Engineer: How does an antibody grip a mostly helical surface where greasy side chains lie among charged ones? It has to cover the first kind without stranding the second away from water. The target is a bacterial carrier domain-containing protein: MTEQDILTAVQDIFRDNFDDDTLVITRETCADDIEDWDSLEQINLLTAIEKKFNIKFKLSDVRGLKDVGDLLDLVARMV

The starting antibody Fv is: VH: QVQLVQSGAEVKKPGASVKVSCKAFGYTFTDYSIDWVRQAPGQGLEWVGWIQPDSGGTNYAQKFQGRVTMTRDTSISTAYMELSRLRSDDTAVYYCARESNISRLDARLDYWGQGTMVTVSS VL: DIQMTQSPSSVSASVGDRVTIACRASQSIISMLNWYQQRPGKAPQLLIYAASTLQSGVPSRFSGSGSGTDFTLTINSLQPEDFATYYCQQFMFSLWTFGGGTKLEIK

Structure prediction before any mutation:
């Protein structure tokens, strides 16, 4: 599974959760870039990603994430 | 059997730095984050920040950004918190605590060190 | 930052009483709240996590309830060893915060 495959799947999750089929994410995308990306929505995004990839994040895995790039790298290590 | 043992009390002058150690026993050190929490005399608990021992990743409370540095030495299962440019209002007991990381939905500080008193006085 | 407000700041009660302690979050934290007990001169100890789950080894007279912004710690049949300060703490936001504490004094 390539980084691009992971990015495409994660982008689809972001689009669904933010109800925006035009949303584009990059490795540099962070919570400040998406107005509705608050702490509650972060929980929802992580849950959807866990379900999509059949993985389980520890708190230590996710607590230090700064941007989408960190998230993609985390998913890549766990698949 | 899980135990966190902290370094001894420190007396410092304003403007100095202090480094507190926290040695972990009874579990795999790199599997759990370490949080630092302080308590000024007669006051409540204040979260300072945390360190992830396997990566060395850290987050600090905004109040401490630029003055606190958290490190670890995985070869001796020890976490460190260094606070610089000390002021009298940094006088507090500093605790390390183990953060459960089994689930991101039920995180908690399940084991605490005995605390390290840091006194800042002229 | 999220603020955690505890009330009352202190309470005085007799052995055998039922005591409730409140904690309010400045915004919803779902059920992502912990309770700690700190006896005088000791480090804090975890009592309850995820709002209502009792930590292993904690007596069943302790219970937690609530969700969203309003949470309660209840001690049934207060014992002399329950003289302590109790703290709530949120873990939903990446920067964890504690409530100001509630000191429980035994009459």
């Amino acid at each position: 599974m390539t980084e691009q495959d992971i990015l495409t799947a994660v982008q689809d999750i972001f689009r669904d959760n933010f109800d925006d089929d035009t949303l584009v994410i990059t490795r540099e995308t962070c919570a400040d870039d998406i107005e509705d990306w608050d702490s509650l929505e972060q929980i929802n995004l992580l849950t959807a990603i866990e379900k999509k990839f059949n993985i389980k994040f520890k708190l230590s895995d996710v607590r230090g994430l700064k941007d989408v790039g960190d998230l993609l790298d985390l998913v890549a290590r766990m698949v | 059997q899980v135990q966190l043992v902290q370094s001894g009390a420190e007396v410092k002058k304003p403007g100095a730095s202090v480094k507190v150690s926290c040695k972990a026993f009874g579990y795999t050190f790199t599997d759990y984050s370490i949080d630092w929490v302080r308590q000024a005399p007669g006051q409540g608990l204040e979260w300072v920040g945390w360190i992830q021992p396997d990566s060395g990743g850290t987050n600090y409370a905004q109040k401490f950004q630029g003055r606190v540095t958290m490190t670890r030495d995985t070869s001796i299962s020890t976490a460190y918190m260094e606070l610089s440019r000390l002021r009298s209002d940094d006088t507090a007991v500093y605790y390390c605590a183990r953060e459960s990381n089994i689930s991101r939905l039920d995180a908690r500080l399940d084991y605490w060190g005995q605390g390290t008193m840091v006194t800042v006085s002229s | 930052d999220i603020q955690m407000t505890q009330s009352p700041s202190s309470v005085s009660a007799s052995v055998g009483d039922r005591v409730t302690i409140a904690c309010r979050a400045s915004q919803s934290i779902i059920s992502m709240l912990n309770w700690y007990q700190q006896r005088p001169g000791k480090a804090p100890q975890l009592l309850i996590y995820a709002a209502s789950t009792l930590q292993s080894g904690v007596p069943s007279r302790f219970s937690g309830s609530g969700s969203g912004t309003d949470f309660t710690l209840t001690i049934n049949s207060l014992q002399p060893e329950d003289f302590a300060t109790y703290y709530c703490q949120q873990f939903m936001f990446s920067l964890w915060t504690f409530g100001g504490g509630t000191k429980l004094e035994i009459k």

Analyst: Every structure and outcome here reflects how a computational model sees the interface, and none is a laboratory measurement. Residues marked heavy or light belong to the antibody, numbered sequentially along each chain, and the others belong to the target.

Engineer: The first round is heavy S33R, in CDR-H1, where the serine grazes target S60. What happens?

Analyst: Predicted affinity falls, so the start remains the baseline, our best design so far. The variant has no reliable pose, but a long cation may be unwelcome so near target R63.

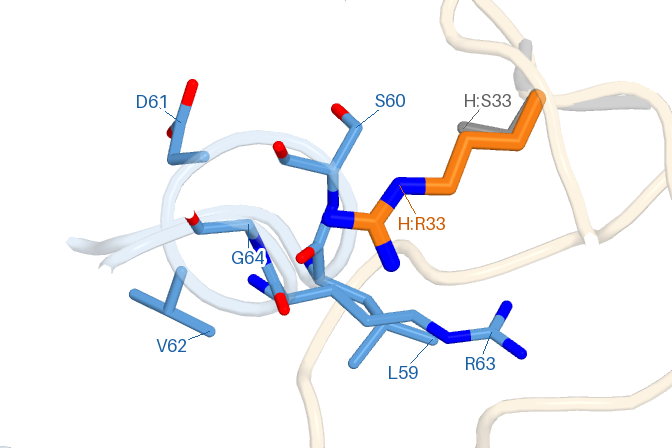
Heavy S33R is overlaid on the earlier pose near target S60 and R63, with the old side chain gray, the new one orange and target residues blue. The close-ups each come from a single predicted structure, whose polar contacts are dashed; a bond that most other predictions lack is treated as absent in the text.

Engineer: What about heavy D35N with heavy S100R? The CDR-H1 aspartate just reaches target R63, and the CDR-H3 serine has no consistent partner.

Analyst: The pair is predicted to weaken binding and is dropped. Its placement is uncertain. Both mutations make the antibody more positive, which may suit R63 poorly, though their effects cannot be separated.

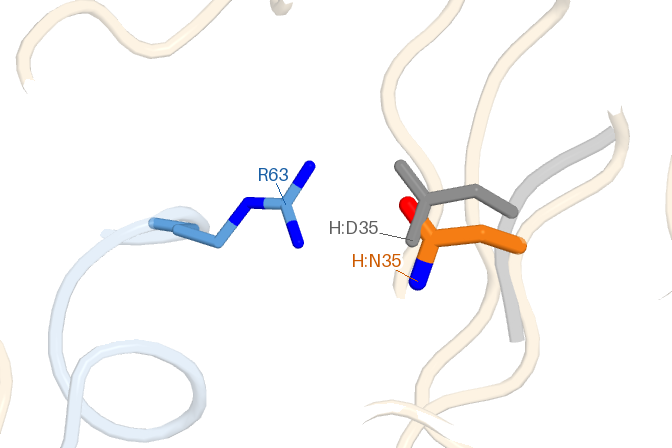
Heavy D35N is shown with target R63.

Engineer: Next come heavy I102S and R104F, in CDR-H3. The isoleucine makes no lasting contact. The arginine lies against target L46, L59 and V62, hydrogen-bonds to T47 and forms a salt bridge with E50.

Analyst: Together they are predicted to boost binding, and both enter the baseline. Heavy F104 nestles against target I43, L46, E50, L59 and V62, with a backbone-to-backbone hydrogen bond to F57, while heavy S102 brushes K56. A ring plausibly suits this largely nonpolar patch better than a charge, but the serine may contribute too.

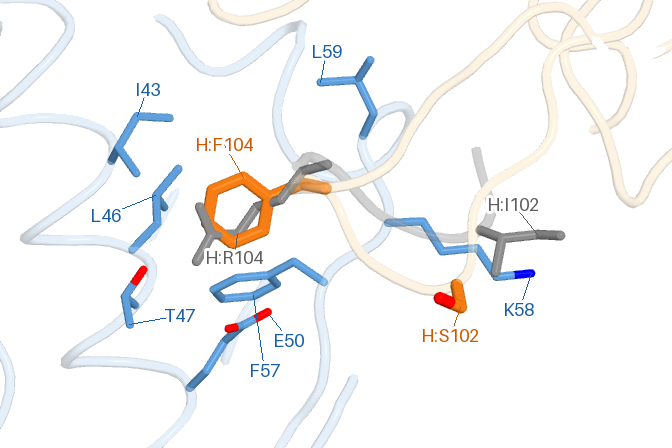
Heavy R104F and I102S appear with target I43, L46, E50, F57 and L59.

Engineer: Light M92, in CDR-L3, rests on target S39, L40 and I43. How does light M92Y fare?

Analyst: It is predicted to diminish binding, so methionine stays. No dependable pose emerges, but perhaps the rigid, hydroxyl-tipped ring fits this helix less easily than a flexible chain.

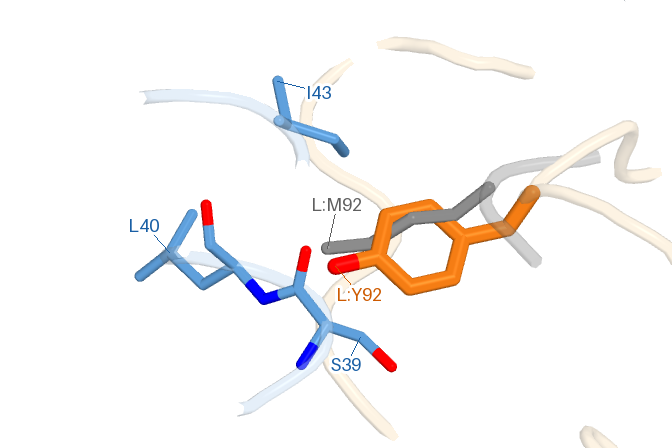
Light M92Y is drawn beside target S39, L40 and I43.

Engineer: And heavy S103V, where the CDR-H3 serine leans on target K56?

Analyst: Predicted affinity is about level, and the baseline stands. The valine skims target F57, and light F93 picks up Q42. This looks like an even exchange of peripheral contacts.

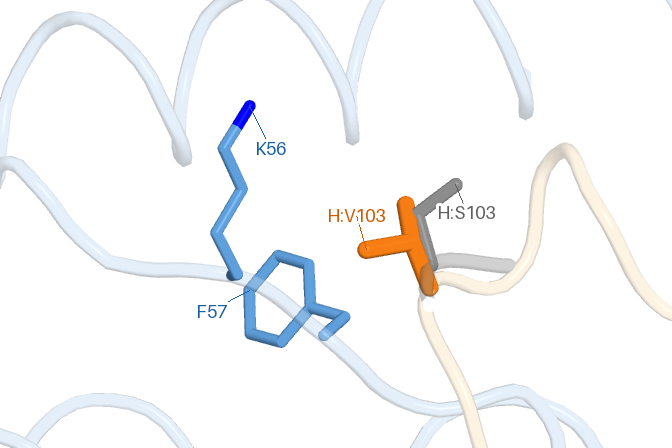
Heavy S103V is shown with target K56 and F57.

Engineer: Heavy S103I replaces that same serine beside target K56. What does it do?

Analyst: Predicted affinity falls sharply, and serine is kept. The complex cannot be placed with confidence. Isoleucine's extra bulk might crowd the loop, but no contacts explain so large a difference from valine.

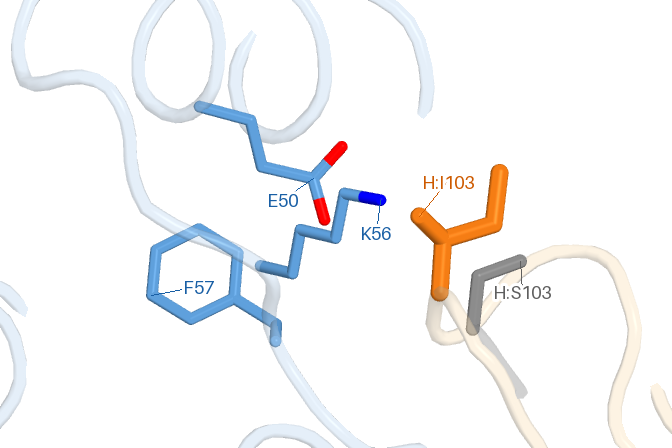
Heavy S103I appears with target E50, K56 and F57.

Engineer: Heavy N101, also in CDR-H3, sits against target K58. What comes of heavy N101F?

Analyst: That mutation is predicted to weaken binding and is set aside. Without a trustworthy pose, the cause remains open.

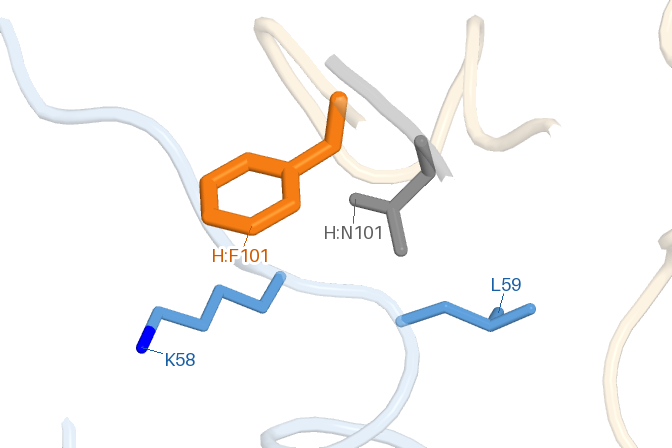
Heavy N101F is drawn with target K58 and L59.

Engineer: Suppose heavy N101Y comes with light M92F. The asparagine touches target K58, and the methionine S39, L40 and I43.

Analyst: Predicted binding hardly moves, and neither is adopted. Heavy Y101 contacts target K58 and L59 and hydrogen-bonds to S60, while light F92 keeps L40 and I43 but loses S39. A gain may offset a loss, or both may be neutral.

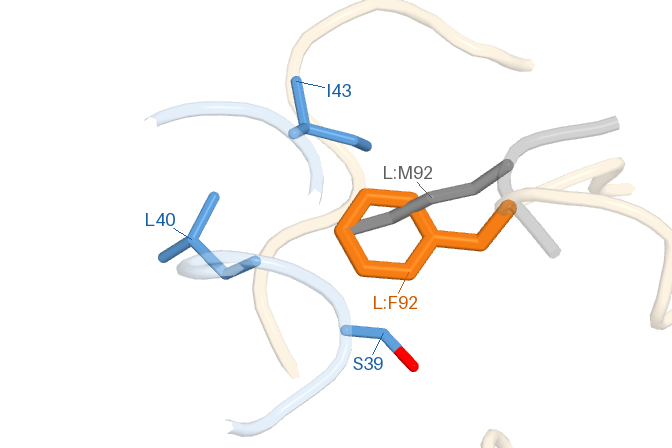
Light M92F is shown beside target S39, L40 and I43.

Engineer: This round pairs heavy S103Q and F104Y. The serine meets target K56, and the phenylalanine meets I43, L46, E50, L59, V62 and the F57 backbone.

Analyst: Predicted affinity is essentially unchanged, so the baseline holds. Heavy Q103 hydrogen-bonds to target E50. Heavy Y104 bonds to T47 and covers much the same patch, though without I43 or the backbone bond. Elsewhere, heavy E99 gains target L59, and light F93 gains Q42 and I43. The new polar bonds may only repay the cost of shedding water.

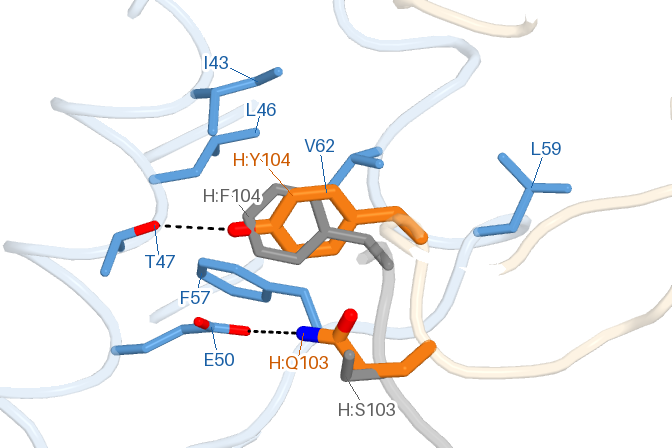
Heavy F104Y and S103Q appear among target I43, L46, T47, E50, F57, L59 and V62.

Engineer: Back at the asparagine on target K58, what about heavy N101W?

Analyst: It makes little difference to predicted binding and is not retained. Tryptophan spreads over target K58, L59 and S60, apparently to no advantage. Since this larger ring is tolerated, size alone cannot explain the phenylalanine result.

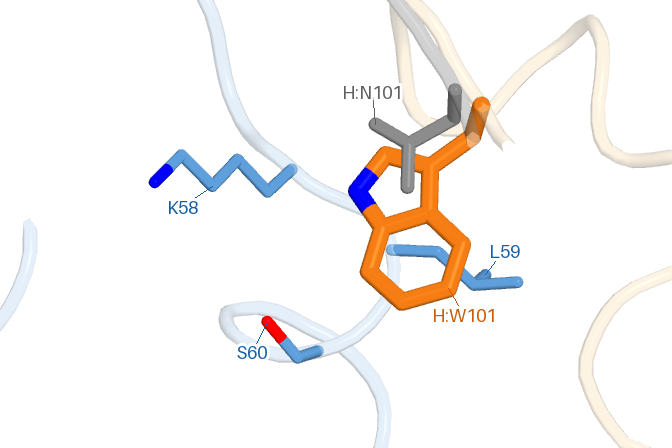
Heavy N101W is drawn with target K58, L59 and S60.

Engineer: Now take heavy E99D with light I30V. The CDR-H3 glutamate forms a salt bridge with target R63, and the CDR-L1 isoleucine presses on L40 and I43.

Analyst: Predicted affinity rises, and both carry forward. Heavy D99 keeps the salt bridge, while light V30 only grazes target L40. Heavy N101 gains a hydrogen bond to S60, and heavy F104 loses its E50 contact. The shorter side chains may let the loops settle differently, but neither earns the credit alone.

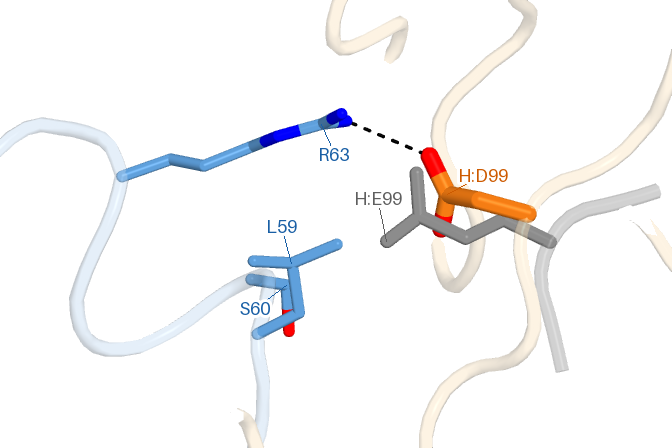
Heavy E99D is shown with target L59, S60 and R63.

Engineer: Heavy N101 now touches target K58 and bonds to S60. How does heavy N101D compare?

Analyst: Predicted affinity stays about where it is, and asparagine remains. The aspartate keeps target K58 and bonds to the L59 backbone instead, while heavy F104 regains E50. One hydrogen bond seems to substitute for another.

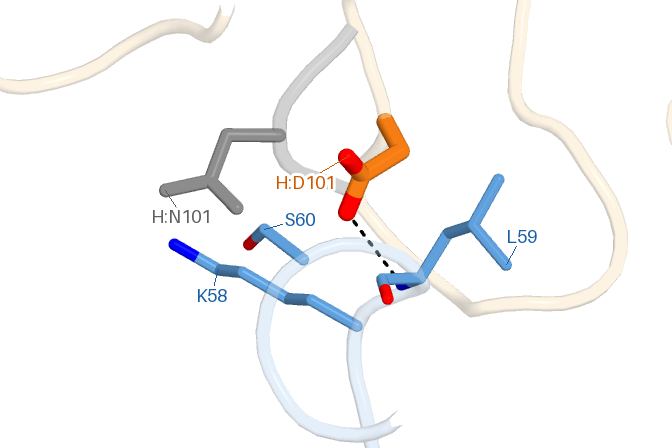
Heavy N101D appears beside target K58, L59 and S60.

Engineer: In this baseline, heavy D35 and D99 both form salt bridges with target R63. What follows from heavy D35H plus D99R?

Analyst: They are predicted to weaken binding severely and are discarded. There is no credible pose to inspect, but removing both acids and putting an arginine near R63 probably turns attraction into repulsion.

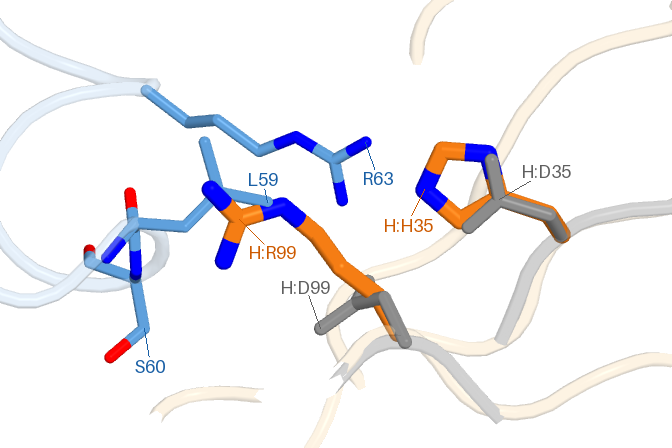
Heavy D99R and D35H are overlaid on the earlier pose with target L59, S60 and R63.

Engineer: Then consider heavy S103R and F104M. The serine now lightly touches target F57, K58 and L59. The ring contacts I43, L46, F57, L59 and V62, and its backbone bonds to F57.

Analyst: Predicted affinity falls, leaving the baseline intact. Heavy R103 forms a salt bridge with target E50 but lies against the like-charged K56. Heavy M104 keeps the backbone bond yet loses I43 and L59. Repulsion, thinner hydrophobic coverage or both could be responsible.

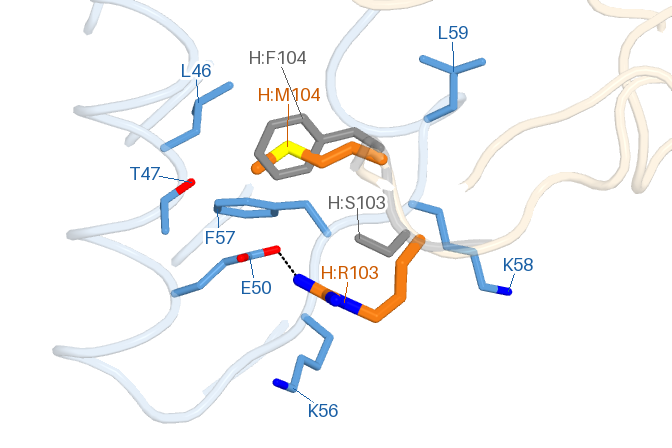
Heavy F104M and S103R are drawn with target L46, E50, K56, F57 and L59.

Engineer: What of heavy D31I with heavy L105D? The CDR-H1 aspartate has no regular contact, and the CDR-H3 leucine skims target I43 and T47.

Analyst: This pair is predicted to diminish binding greatly, so neither stays. Heavy I31 finds no steady partner, and heavy D105 brushes target K56. Heavy F104 gains E50 but loses V62, and light F93 loses S39. A new acid near target E50 may shift the loop, though the two mutations are not tested apart.

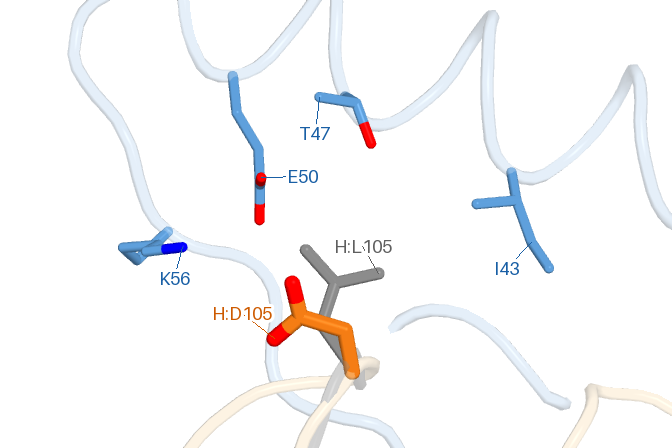
Heavy L105D is shown with target I43, T47, E50 and K56.

Engineer: Light F93, in CDR-L3, lies against target S39. What does light F93D bring?

Analyst: It is predicted to strengthen binding substantially and joins the baseline. The aspartate makes only glancing contact with S39, so the contacts do not explain the size of the gain. A small polar group may suit this edge better than a greasy ring.

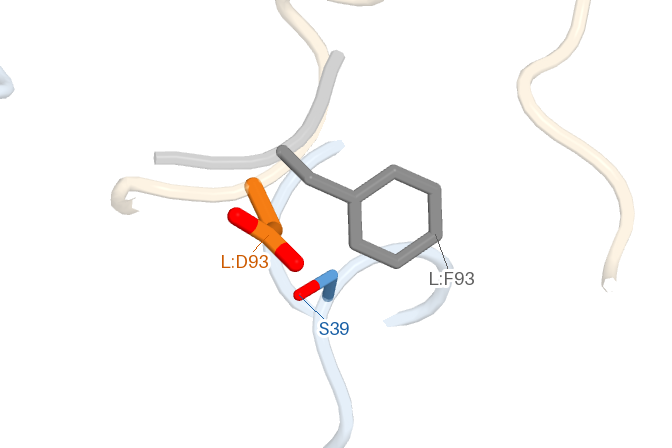
Light F93D appears beside target S39.

Engineer: And heavy W50Y, in CDR-H2, where the tryptophan rests against target R63?

Analyst: Predicted affinity rises, and the tyrosine is kept. It still lies on R63, while heavy Q52 now contacts that arginine and hydrogen-bonds to the target S60 backbone. Heavy D99 loses its salt bridge. The smaller ring may make room for the glutamine to approach.

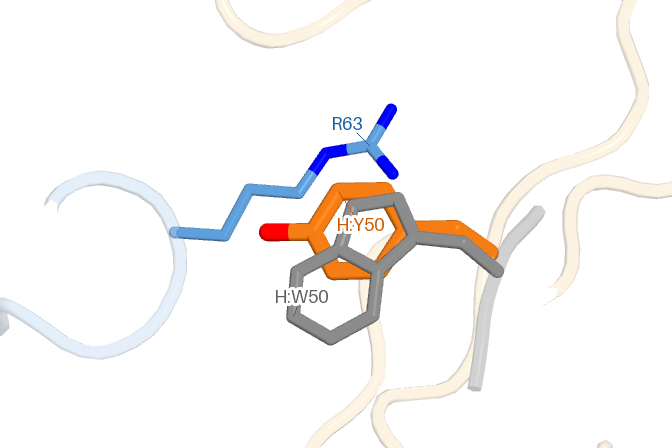
Heavy W50Y is drawn with target R63.

Engineer: How about heavy D99Y with heavy N101Y? The aspartate now sits against target L59, and the asparagine touches K58 and bonds to S60.

Analyst: Predicted affinity falls steeply, and both are rejected. The pose is unresolved. Tyrosine at heavy 101 is tolerated in an earlier pairing, so suspicion leans toward bulk or lost charge at heavy 99, without proof.

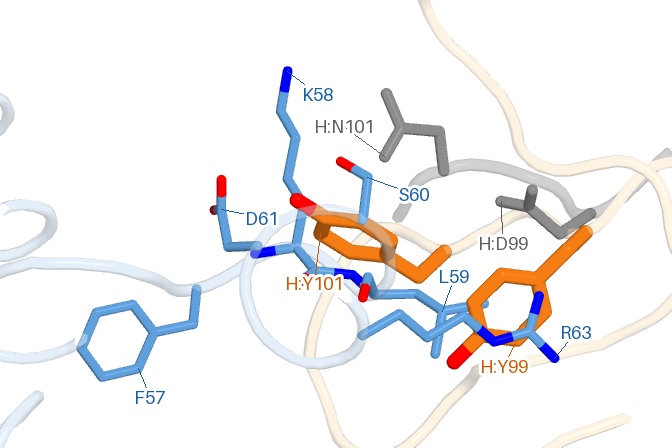
Heavy N101Y and D99Y are overlaid on the earlier pose near target K58, L59, S60 and R63.

Engineer: Which variant ranks highest overall?

Analyst: The one carrying heavy W50Y, E99D, I102S and R104F with light I30V and F93D. It is predicted to bind far more strongly than the start, and its interface is modelled with confidence. Its sequence is: VH: QVQLVQSGAEVKKPGASVKVSCKAFGYTFTDYSIDWVRQAPGQGLEWVGYIQPDSGGTNYAQKFQGRVTMTRDTSISTAYMELSRLRSDDTAVYYCARDSNSSFLDARLDYWGQGTMVTVSS VL: DIQMTQSPSSVSASVGDRVTIACRASQSIVSMLNWYQQRPGKAPQLLIYAASTLQSGVPSRFSGSGSGTDFTLTINSLQPEDFATYYCQQFMDSLWTFGGGTKLEIK

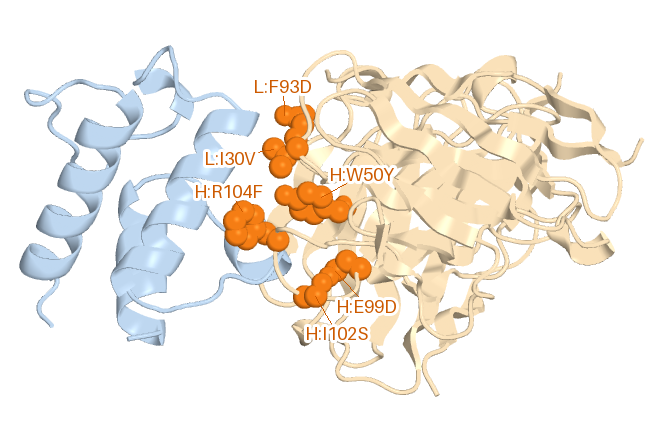
The whole final complex shows the target in pale blue, the binder in pale orange and the side chains that differ from the start as orange spheres.

Engineer: So what does this target want from a binder?

Analyst: The predictions favor an aromatic ring at heavy 104, against target I43, L46, F57 and V62, with backbone hydrogen bonds from heavy F104 and S102 to target F57 and L59. Light M32 and M92 add nonpolar cover around target I43, and heavy A107 and light W96 do the same for L59.

Around target R63, they favor acids and rings: a salt bridge from heavy D35, a hydrogen bond from heavy S33, packing from heavy Y50, heavy Q52 and light W96, and a short acid nearby at heavy 99. Small polar residues suit the target's serines, with heavy N101 bonding to S60 and light D93 to S39 in the final model.

They argue against added positive charge near R63, isoleucine at heavy 103, tyrosine at light 92 and, less certainly, an acid at heavy 105. Rings at heavy 101 bring no predicted gain, even when they touch more of the target.